# Mutating a nanobody against an Acidisoma DUF2147 protein

The target was a DUF2147 domain-containing protein from Acidisoma, possibly a single domain of it: MIGLASAAPLAQAGGTKTEVWSGAYHCAQGATGLTLTLLVQPDGGTVGLFEFYPVSANPAVPTGCFDMAGMMDRNHHLVLAPGAWRRRPDNYVTVGLTGDETAGDHLVGTIQGPGCTTFALTRQTTPTQPSACASVTS

The starting binder was a nanobody, numbered sequentially along its chain: EVQLVESGGGLVQAGGSLGLSCSASGLTSSILLMGWYRQAPGKQREFVARITSGGNTNYADTVKGRFTISRDNAKNTVYLQMNSLKPEDTAVYYCSSYVSVYERYWGQGTLVTVSS

A model of the two together, with the target as the first chain:
Amino acid sequence: MIGLASAAPLAQAGGTKTEVWSGAYHCAQGATGLTLTLLVQPDGGTVGLFEFYPVSANPAVPTGCFDMAGMMDRNHHLVLAPGAWRRRPDNYVTVGLTGDETAGDHLVGTIQGPGCTTFALTRQTTPTQPSACASVTS
Amino acid sequence: EVQLVESGGGLVQAGGSLGLSCSASGLTSSILLMGWYRQAPGKQREFVARITSGGNTNYADTVKGRFTISRDNAKNTVYLQMNSLKPEDTAVYYCSSYVSVYERYWGQGTLVTVSS
């Protein structure tokens, strides 16, 4: 953090907004659990963590996670491109996503990747991270 | 330890141009989001421009069309080309980067003074 203990912390009482979203997405491996952690800047710049894991309907999929970056615009439209892997299962590739926040509590859209179609997420008040990324250091 | 170092600040006449750079060192992963911010005397720090790892850019309305952000991923360096400078652009310019949703870093700042 910059050493500017000036009015910046006081002027930024709300700070950069962190959001956690969870639900599922669909790609060639089938239905897959998704927890998307977003850190949204006041200017709309967004960084994220894409965490995927098995669901009861598709228990054979592996767990993994990778970073994301992009933007959330004033109309609540989100575009994220993938970044570096934090935990990569064999033969998996990263994906992008484009979607819209609706009603303040749903984030829905499409996944850009091989055999991918849609995602649907709900805003979470208490984030729960899969263990795959819990001990990973950057 | 990750460090961001800005350079290129200085004194320039109104209507002139100046190029800033921000070099990152000590990285263990790639930079996801890099941006430029500025703080004029007596004002809060404000957003200027940002660029993502994928090359997508965004600008504050006050600089759009005059400033251009770019990056060189091989050098972990981000540039801000400032054209058609105005006295209102006078500020300390800071770069900032996110390497993950958990880690944000700031540079020490470089002063840009635009004389009328």

All structures and binding effects here were predicted by evaluating computer-generated interfaces, and none was measured.

## Trial 1: T28K+V99E

Binder T28 in CDR1 grazed target S138, while V99 in CDR3 brushed target D67 and R86. The predicted consequence of T28K+V99E was impaired binding, so the starting design remained the parent, the best so far. The variant had no reliable pose. A glutamate near target D67 might have been repelled, but the two new charges were not tested separately.

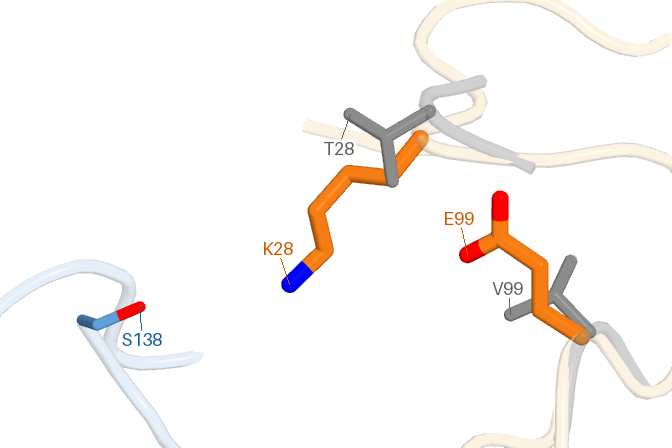
V99E and T28K with target S138, showing old side chains in gray, new ones in orange and target residues in blue. Throughout, dashed lines are the polar contacts of just the one model drawn; the discussion ignores those that don't recur across predictions.

## Trial 2: L32F+S53F+R104Q

Binder L32 (CDR1) packed against target D67, S53 (CDR2) skimmed target A69, and R104 (CDR3) hydrogen-bonded to target Q41. Carrying L32F+S53F+R104Q, the binder was predicted to attach far less firmly and was dropped. Its placement was uncertain. The aromatic rings may have crowded the interface, or the shorter glutamine may have missed its partner.

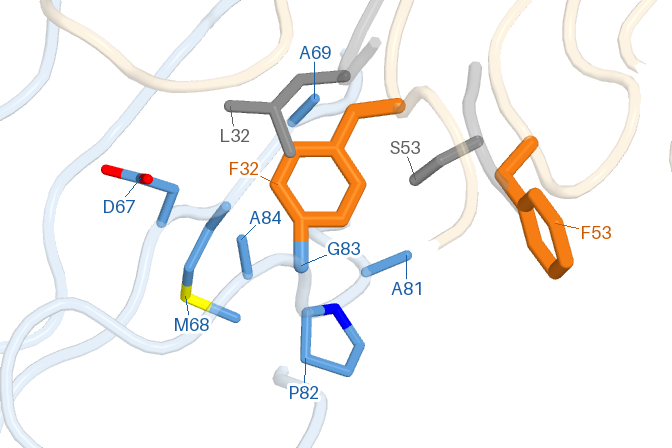
L32F and S53F near target D67, M68, A69 and A81 to A84.

## Trial 3: L32K

This trial changed only binder L32, the leucine resting against target D67. The modelled grip of the L32K variant loosened sharply, and the parent stayed. No trustworthy pose emerged. Although lysine can pair with aspartate, this position probably needed nonpolar packing more than an opposite charge.

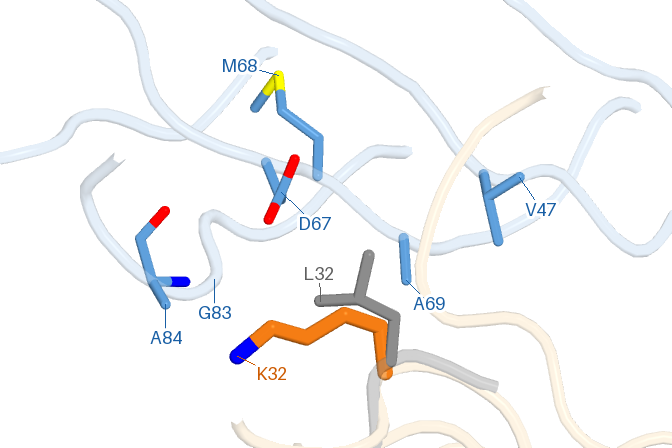
L32K, overlaid on the parent's pose, near target V47, D67, M68 and A69.

## Trial 4: S30Y+N58R+Y98L

Binder S30 (CDR1) lightly touched target A84, and N58 (CDR2) hydrogen-bonded to the backbone of target D43. In CDR3, Y98 lay against target L39, Q41 and V47, also hydrogen-bonding to Q41. The S30Y+N58R+Y98L mutant looked like a large step backward in the predictions and was discarded. It could not be placed with confidence. Leucine lacks tyrosine's ring and hydroxyl, a plausible cost, though the other mutations may have contributed.

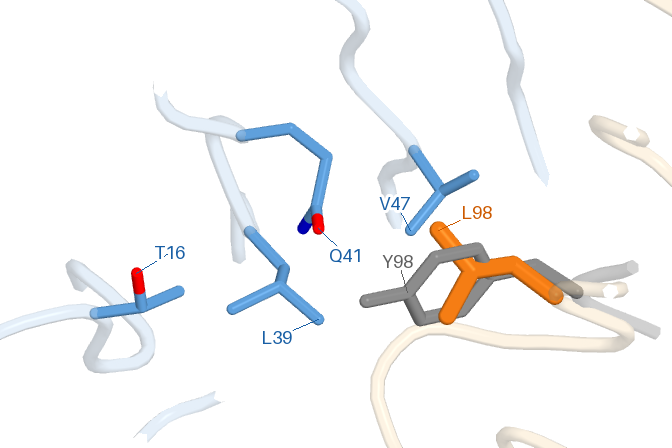
Y98L near target T16, L39, Q41 and V47.

## Trial 5: L33F+Y102G

Binder L33 (CDR1) sat against target G45 and V47, and Y102 (CDR3) hydrogen-bonded to target Q129. The computed call for L33F+Y102G was that binding was far down, leaving the parent in place. The complex was poorly defined. Glycine removes a whole side chain and makes a loop more flexible, while phenylalanine may have been too rigid for position 33.

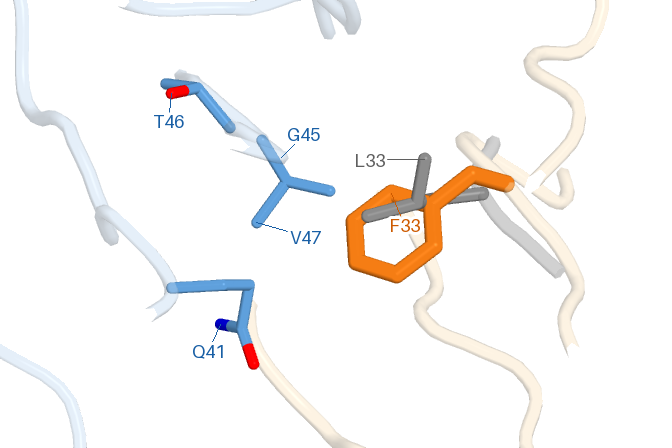
L33F, overlaid on the parent's pose, near target Q41, G45, T46 and V47.

## Trial 6: R50L+S100W

Binder R50 (CDR2) leaned on target G45, and S100 (CDR3) hydrogen-bonded to target R86. In silico, R50L+S100W was expected to lower affinity greatly, and it was set aside. No dependable arrangement was found. Both mutations put hydrophobic groups in place of polar ones near charged target residues, so either could have been responsible.

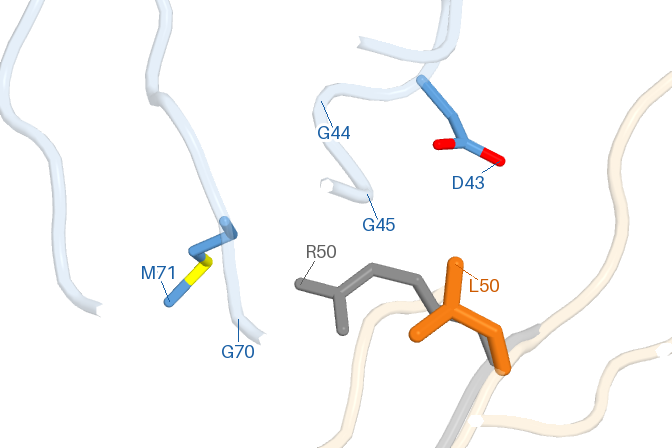
R50L, overlaid on the parent's pose, near target D43, G44, G45 and M71.

## Trial 7: T28A+V101A

Binder T28 made only its glancing contact with target S138, whereas V101 (CDR3) packed against target V47 and G48. Changing the binder by T28A+V101A brought a predicted impairment, so neither mutation was kept. The pose was unresolved. Trimming the valine probably sacrificed nonpolar contact, although this was not isolated.

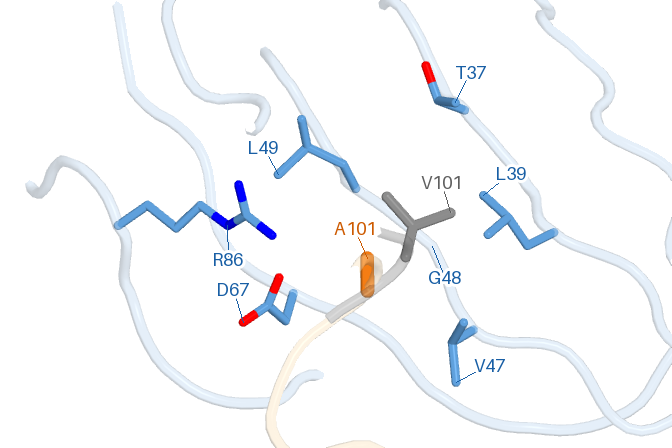
V101A near target T37, L39, V47, G48 and L49.

## Trial 8: L33M

Binder L33, the CDR1 leucine over target G45 and V47, was now mutated alone. With L33M, the binder was predicted to attach far more firmly, and this variant became the parent. M33 touched the same target residues, so the contacts did not explain the gain. Methionine is unbranched and flexible, and perhaps fitted the shallow surface at the glycine more closely.

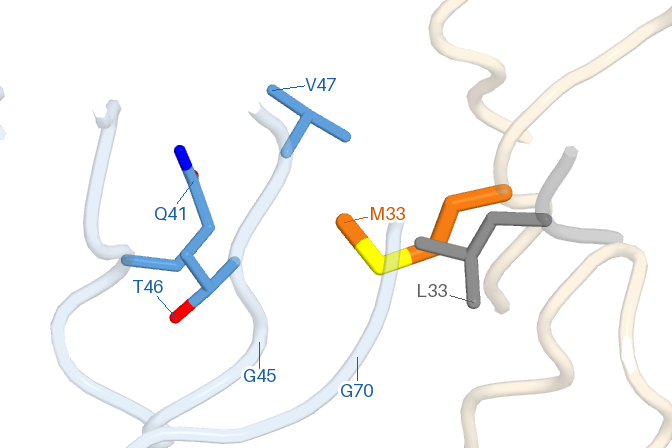
L33M near target Q41, G45, T46, V47 and G70.

## Trial 9: N58H+V101P

In the new parent, binder N58 only grazed target D43 and M71, and V101 rested on target V47, G48 and L49. The predicted grip of the N58H+V101P variant tightened, and both mutations were carried forward.

Binder H58 packed against target M71, while P101 kept the valine's partners and added target D67. The pose shifted: binder M33 moved from target G45 and V47 to A69, binder Y102 replaced Y98 against target L39, and binder D61 formed a salt bridge with target R74. Histidine offers methionine a flat ring, and proline may have stiffened CDR3, but their contributions could not be separated.

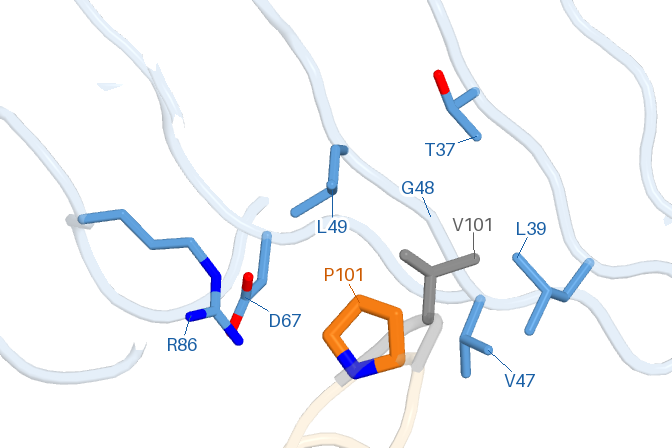
V101P near target V47, G48, L49, D67 and R86.

## Trial 10: L32V

Binder L32 by now contacted target V47, D67, M68 and A69. The L32V mutant looked like a major step backward for predicted binding, and the parent was retained.

The shorter valine reached only target V47 and D67. As the pose moved, binder M33 regained target V47, Y98 packed against target Q41, and S100 hydrogen-bonded to target D67. However, binder D61 lost its salt bridge and P101 left target V47 and G48. These losses apparently outweighed the gains.

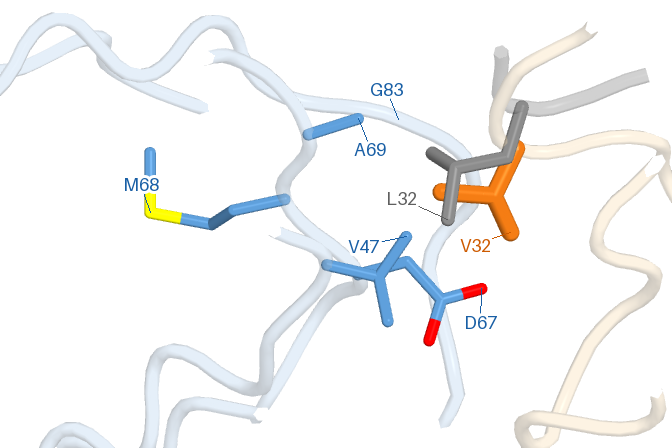
L32V near target V47, D67, M68, A69 and G83.

## Trial 11: L32V+G54A+Y102F

Binder L32 had the same partners as before, G54 (CDR2) had no consistent target contact, and Y102 touched target L39. For L32V+G54A+Y102F, the call was that predicted binding was up, making this the next parent.

The pose shifted with the same gains and losses as for L32V alone. Binder A54 brushed target A81 and P82, and F102 spread across target T37, L39, V47, G48 and L49, including surface that P101 had vacated. Losing the hydroxyl plausibly let the ring settle on this largely nonpolar patch. Since L32V alone had hurt, the rescue came from G54A, Y102F or both, with the contacts pointing toward Y102F.

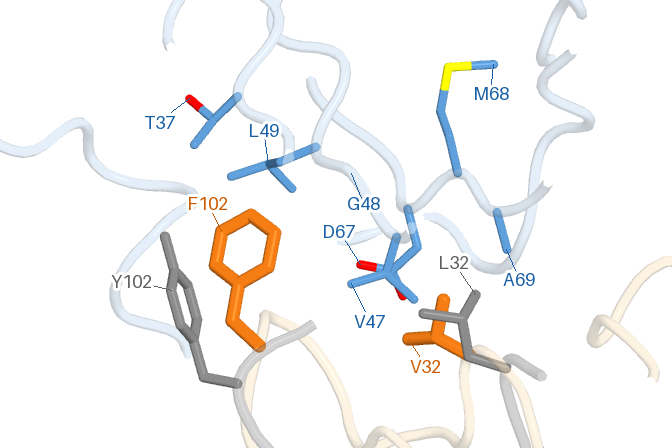
Y102F and L32V near target T37, V47, G48, L49 and D67.

## Trial 12: S29L+N56S

Binder S29 (CDR1) skimmed target R86, and N56 (CDR2) skimmed target A81. In silico, S29L+N56S was expected to reduce affinity steeply, and it was not adopted. The variant lacked a credible pose. Such light contacts did not account for so large a loss; the loops may have changed shape.

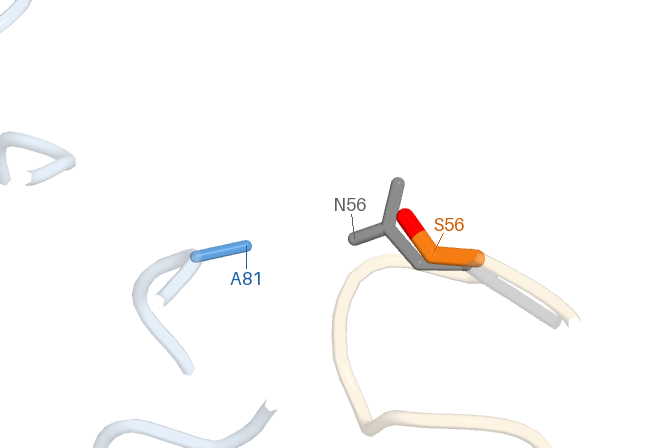
N56S, overlaid on the parent's pose, near target A81.

## Trial 13: R50V

In this parent, binder R50 formed a salt bridge with target D43 and lay against target G45. What followed from R50V was a severe predicted impairment, so arginine stayed. The binder's position became uncertain. Valine has neither the reach nor the charge to pair with aspartate, and this lone mutation suggested that the salt bridge was an anchor.

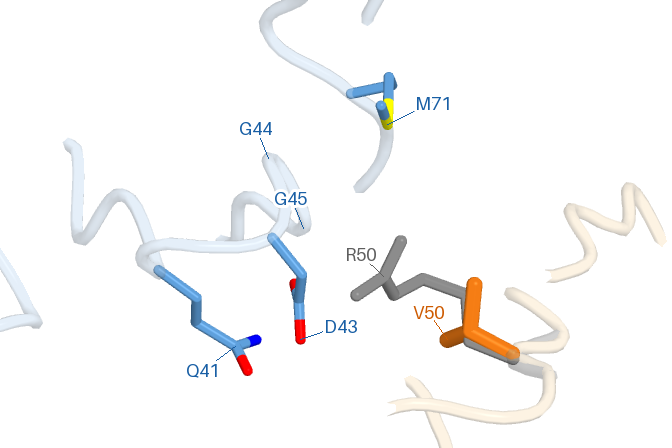
R50V, overlaid on the parent's pose, near target Q41, D43, G44 and G45.

## Trial 14: T28N+R50M+P101Y

Binder T28 still grazed target S138, R50 paired with target D43, and P101 now packed against target R86. Carrying T28N+R50M+P101Y, the binder was predicted to hold much less firmly and was rejected.

Binder N28 had no lasting contact, Y101 merely brushed target D67, and M50 moved onto target G70, M71 and V79. In the shifted pose, binder V32, F47 and T52 gained target A69, M71 and A81 respectively, but V32 lost target V47 and D67, and M33 lost target V47. Losing the salt bridge may have let the binder slide.

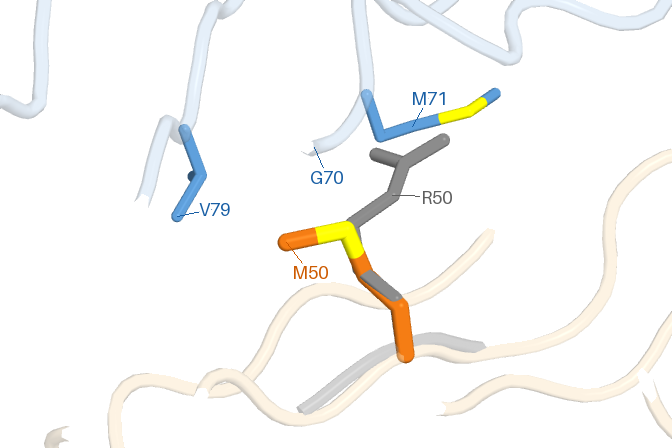
R50M near target G70, M71 and V79, with the parent overlaid on the variant's pose.

## Trial 15: R50Y+H58F+F102G

Binder R50 bridged to target D43, H58 rested on target M71, and F102 covered the patch around target L39 and V47. The modelled grip of the R50Y+H58F+F102G variant loosened drastically, and the parent stood. No convincing pose remained. Removing both the charge and the CDR3 ring could explain this, so little could be learned about H58F.

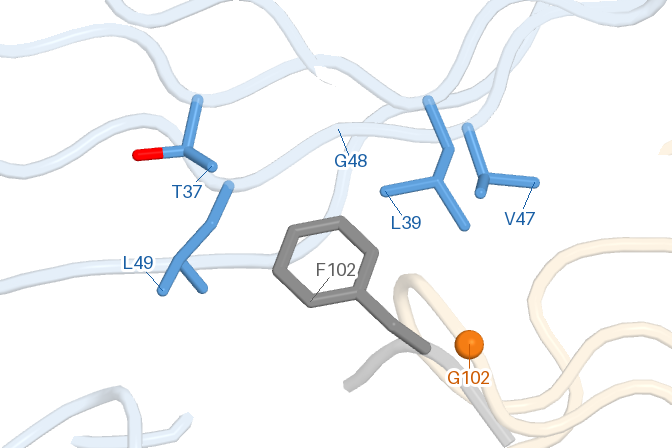
F102G, overlaid on the parent's pose, near target T37, L39, V47, G48 and L49.

## Trial 16: V32W

Binder V32 nestled against target V47 and D67. By prediction, the V32W mutant looked like a big step backward, and valine was kept. The complex could not be modelled confidently. Tryptophan was probably too bulky for a site that had accommodated leucine and valine.

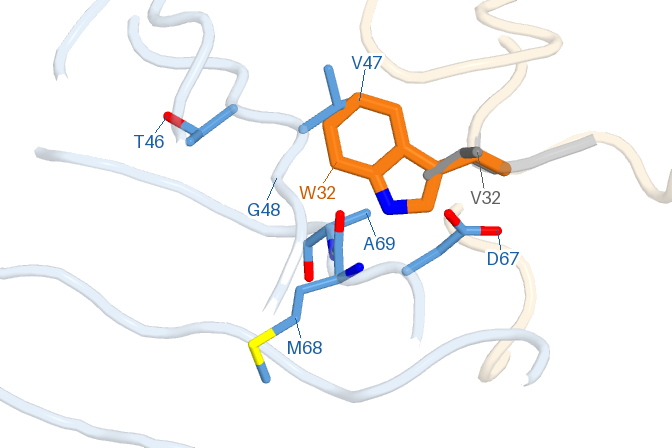
V32W, overlaid on the parent's pose, near target V47, D67, M68 and A69.

## Trial 17: M33L+S53L+P101V

Binder M33 contacted target G45, V47 and A69, S53 lightly touched target P82 and G83, and P101 lay against target R86. The computed verdict on M33L+S53L+P101V was that binding was far down, and the parent was unchanged. The placement was unreliable. Two mutations restored starting residues, and undoing L33M was a likely cost given its earlier benefit alone.

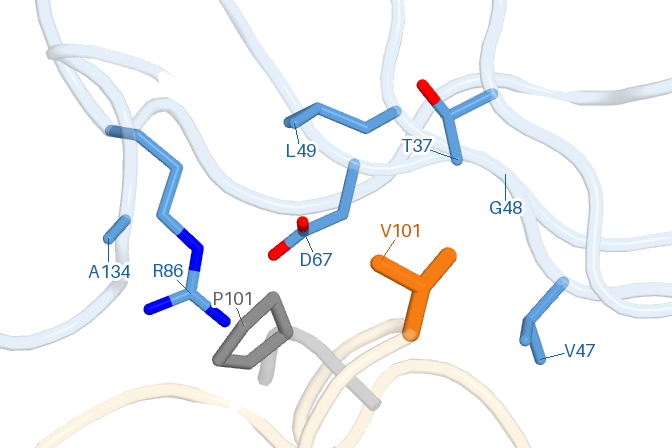
P101V near target V47, G48, L49, D67 and R86.

## Trial 18: Y98H+P101D

Binder Y98 packed against target Q41 and V47, and P101 against target R86. In silico, Y98H+P101D was expected to lower affinity, and it was not carried forward.

Binder H98 kept the tyrosine's partners, and D101 formed a salt bridge with target R86. Yet the pose shifted, and binder S100 lost its hydrogen bond to that arginine. The new ion pair may simply have displaced an existing interaction, while the smaller ring or the missing proline added a cost.

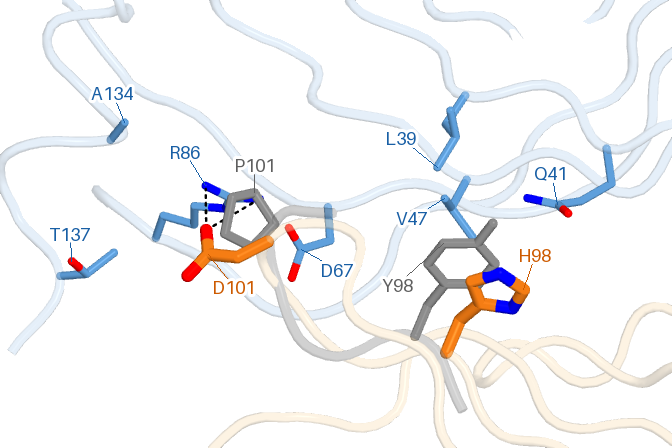
Y98H and P101D near target L39, Q41, V47, D67 and R86.

## The final design

The best design came from trial 11 and carried L32V+L33M+G54A+N58H+V101P+Y102F. It was predicted to bind far better than the start, with a confidently modelled interface.

Its sequence was: EVQLVESGGGLVQAGGSLGLSCSASGLTSSIVMMGWYRQAPGKQREFVARITSAGNTHYADTVKGRFTISRDNAKNTVYLQMNSLKPEDTAVYYCSSYVSPFERYWGQGTLVTVSS

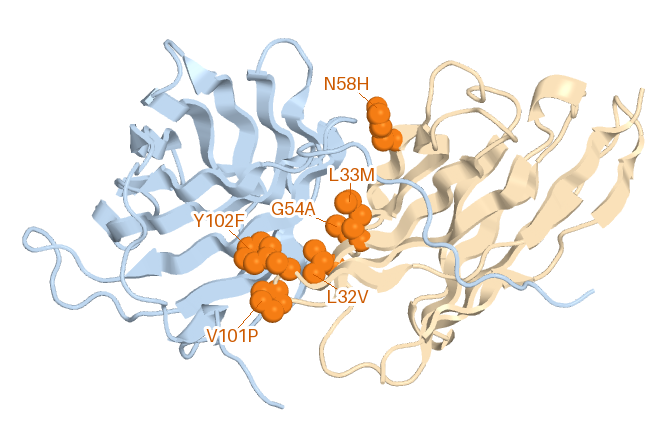
The final complex, with the target pale blue, the binder pale orange and the side chains that differ from the start as orange spheres.

## What this target wants from a binder

The predictions favored nonpolar cover for the strand surface around target V47. Binder position 33 did best with flexible methionine, and position 102 with phenylalanine spanning target T37, L39 and V47 to L49. Position 32 suited a modest aliphatic residue, though valine paid off only alongside G54A+Y102F. Binder Y98 added a ring against target Q41 and V47. Binder H58 on target M71 and P101 on target R86 were favored as a pair.

Polar contacts surrounded this packing. The best supported was the salt bridge from binder R50 to target D43, which called for a long, positive side chain. Binder Y37 hydrogen-bonded to target Q41 and D43, R104 to target Q41, S30 to target D67, and S100 to target D67 and R86.

The predictions argued most directly against lysine or tryptophan at binder position 32 and against replacing R50 with valine. Other uncharged residues at 50, glycine at 102 and added bulk at 53 also fared poorly, though only in combinations. New charges near oppositely charged target residues brought no predicted gain in the variants that carried them.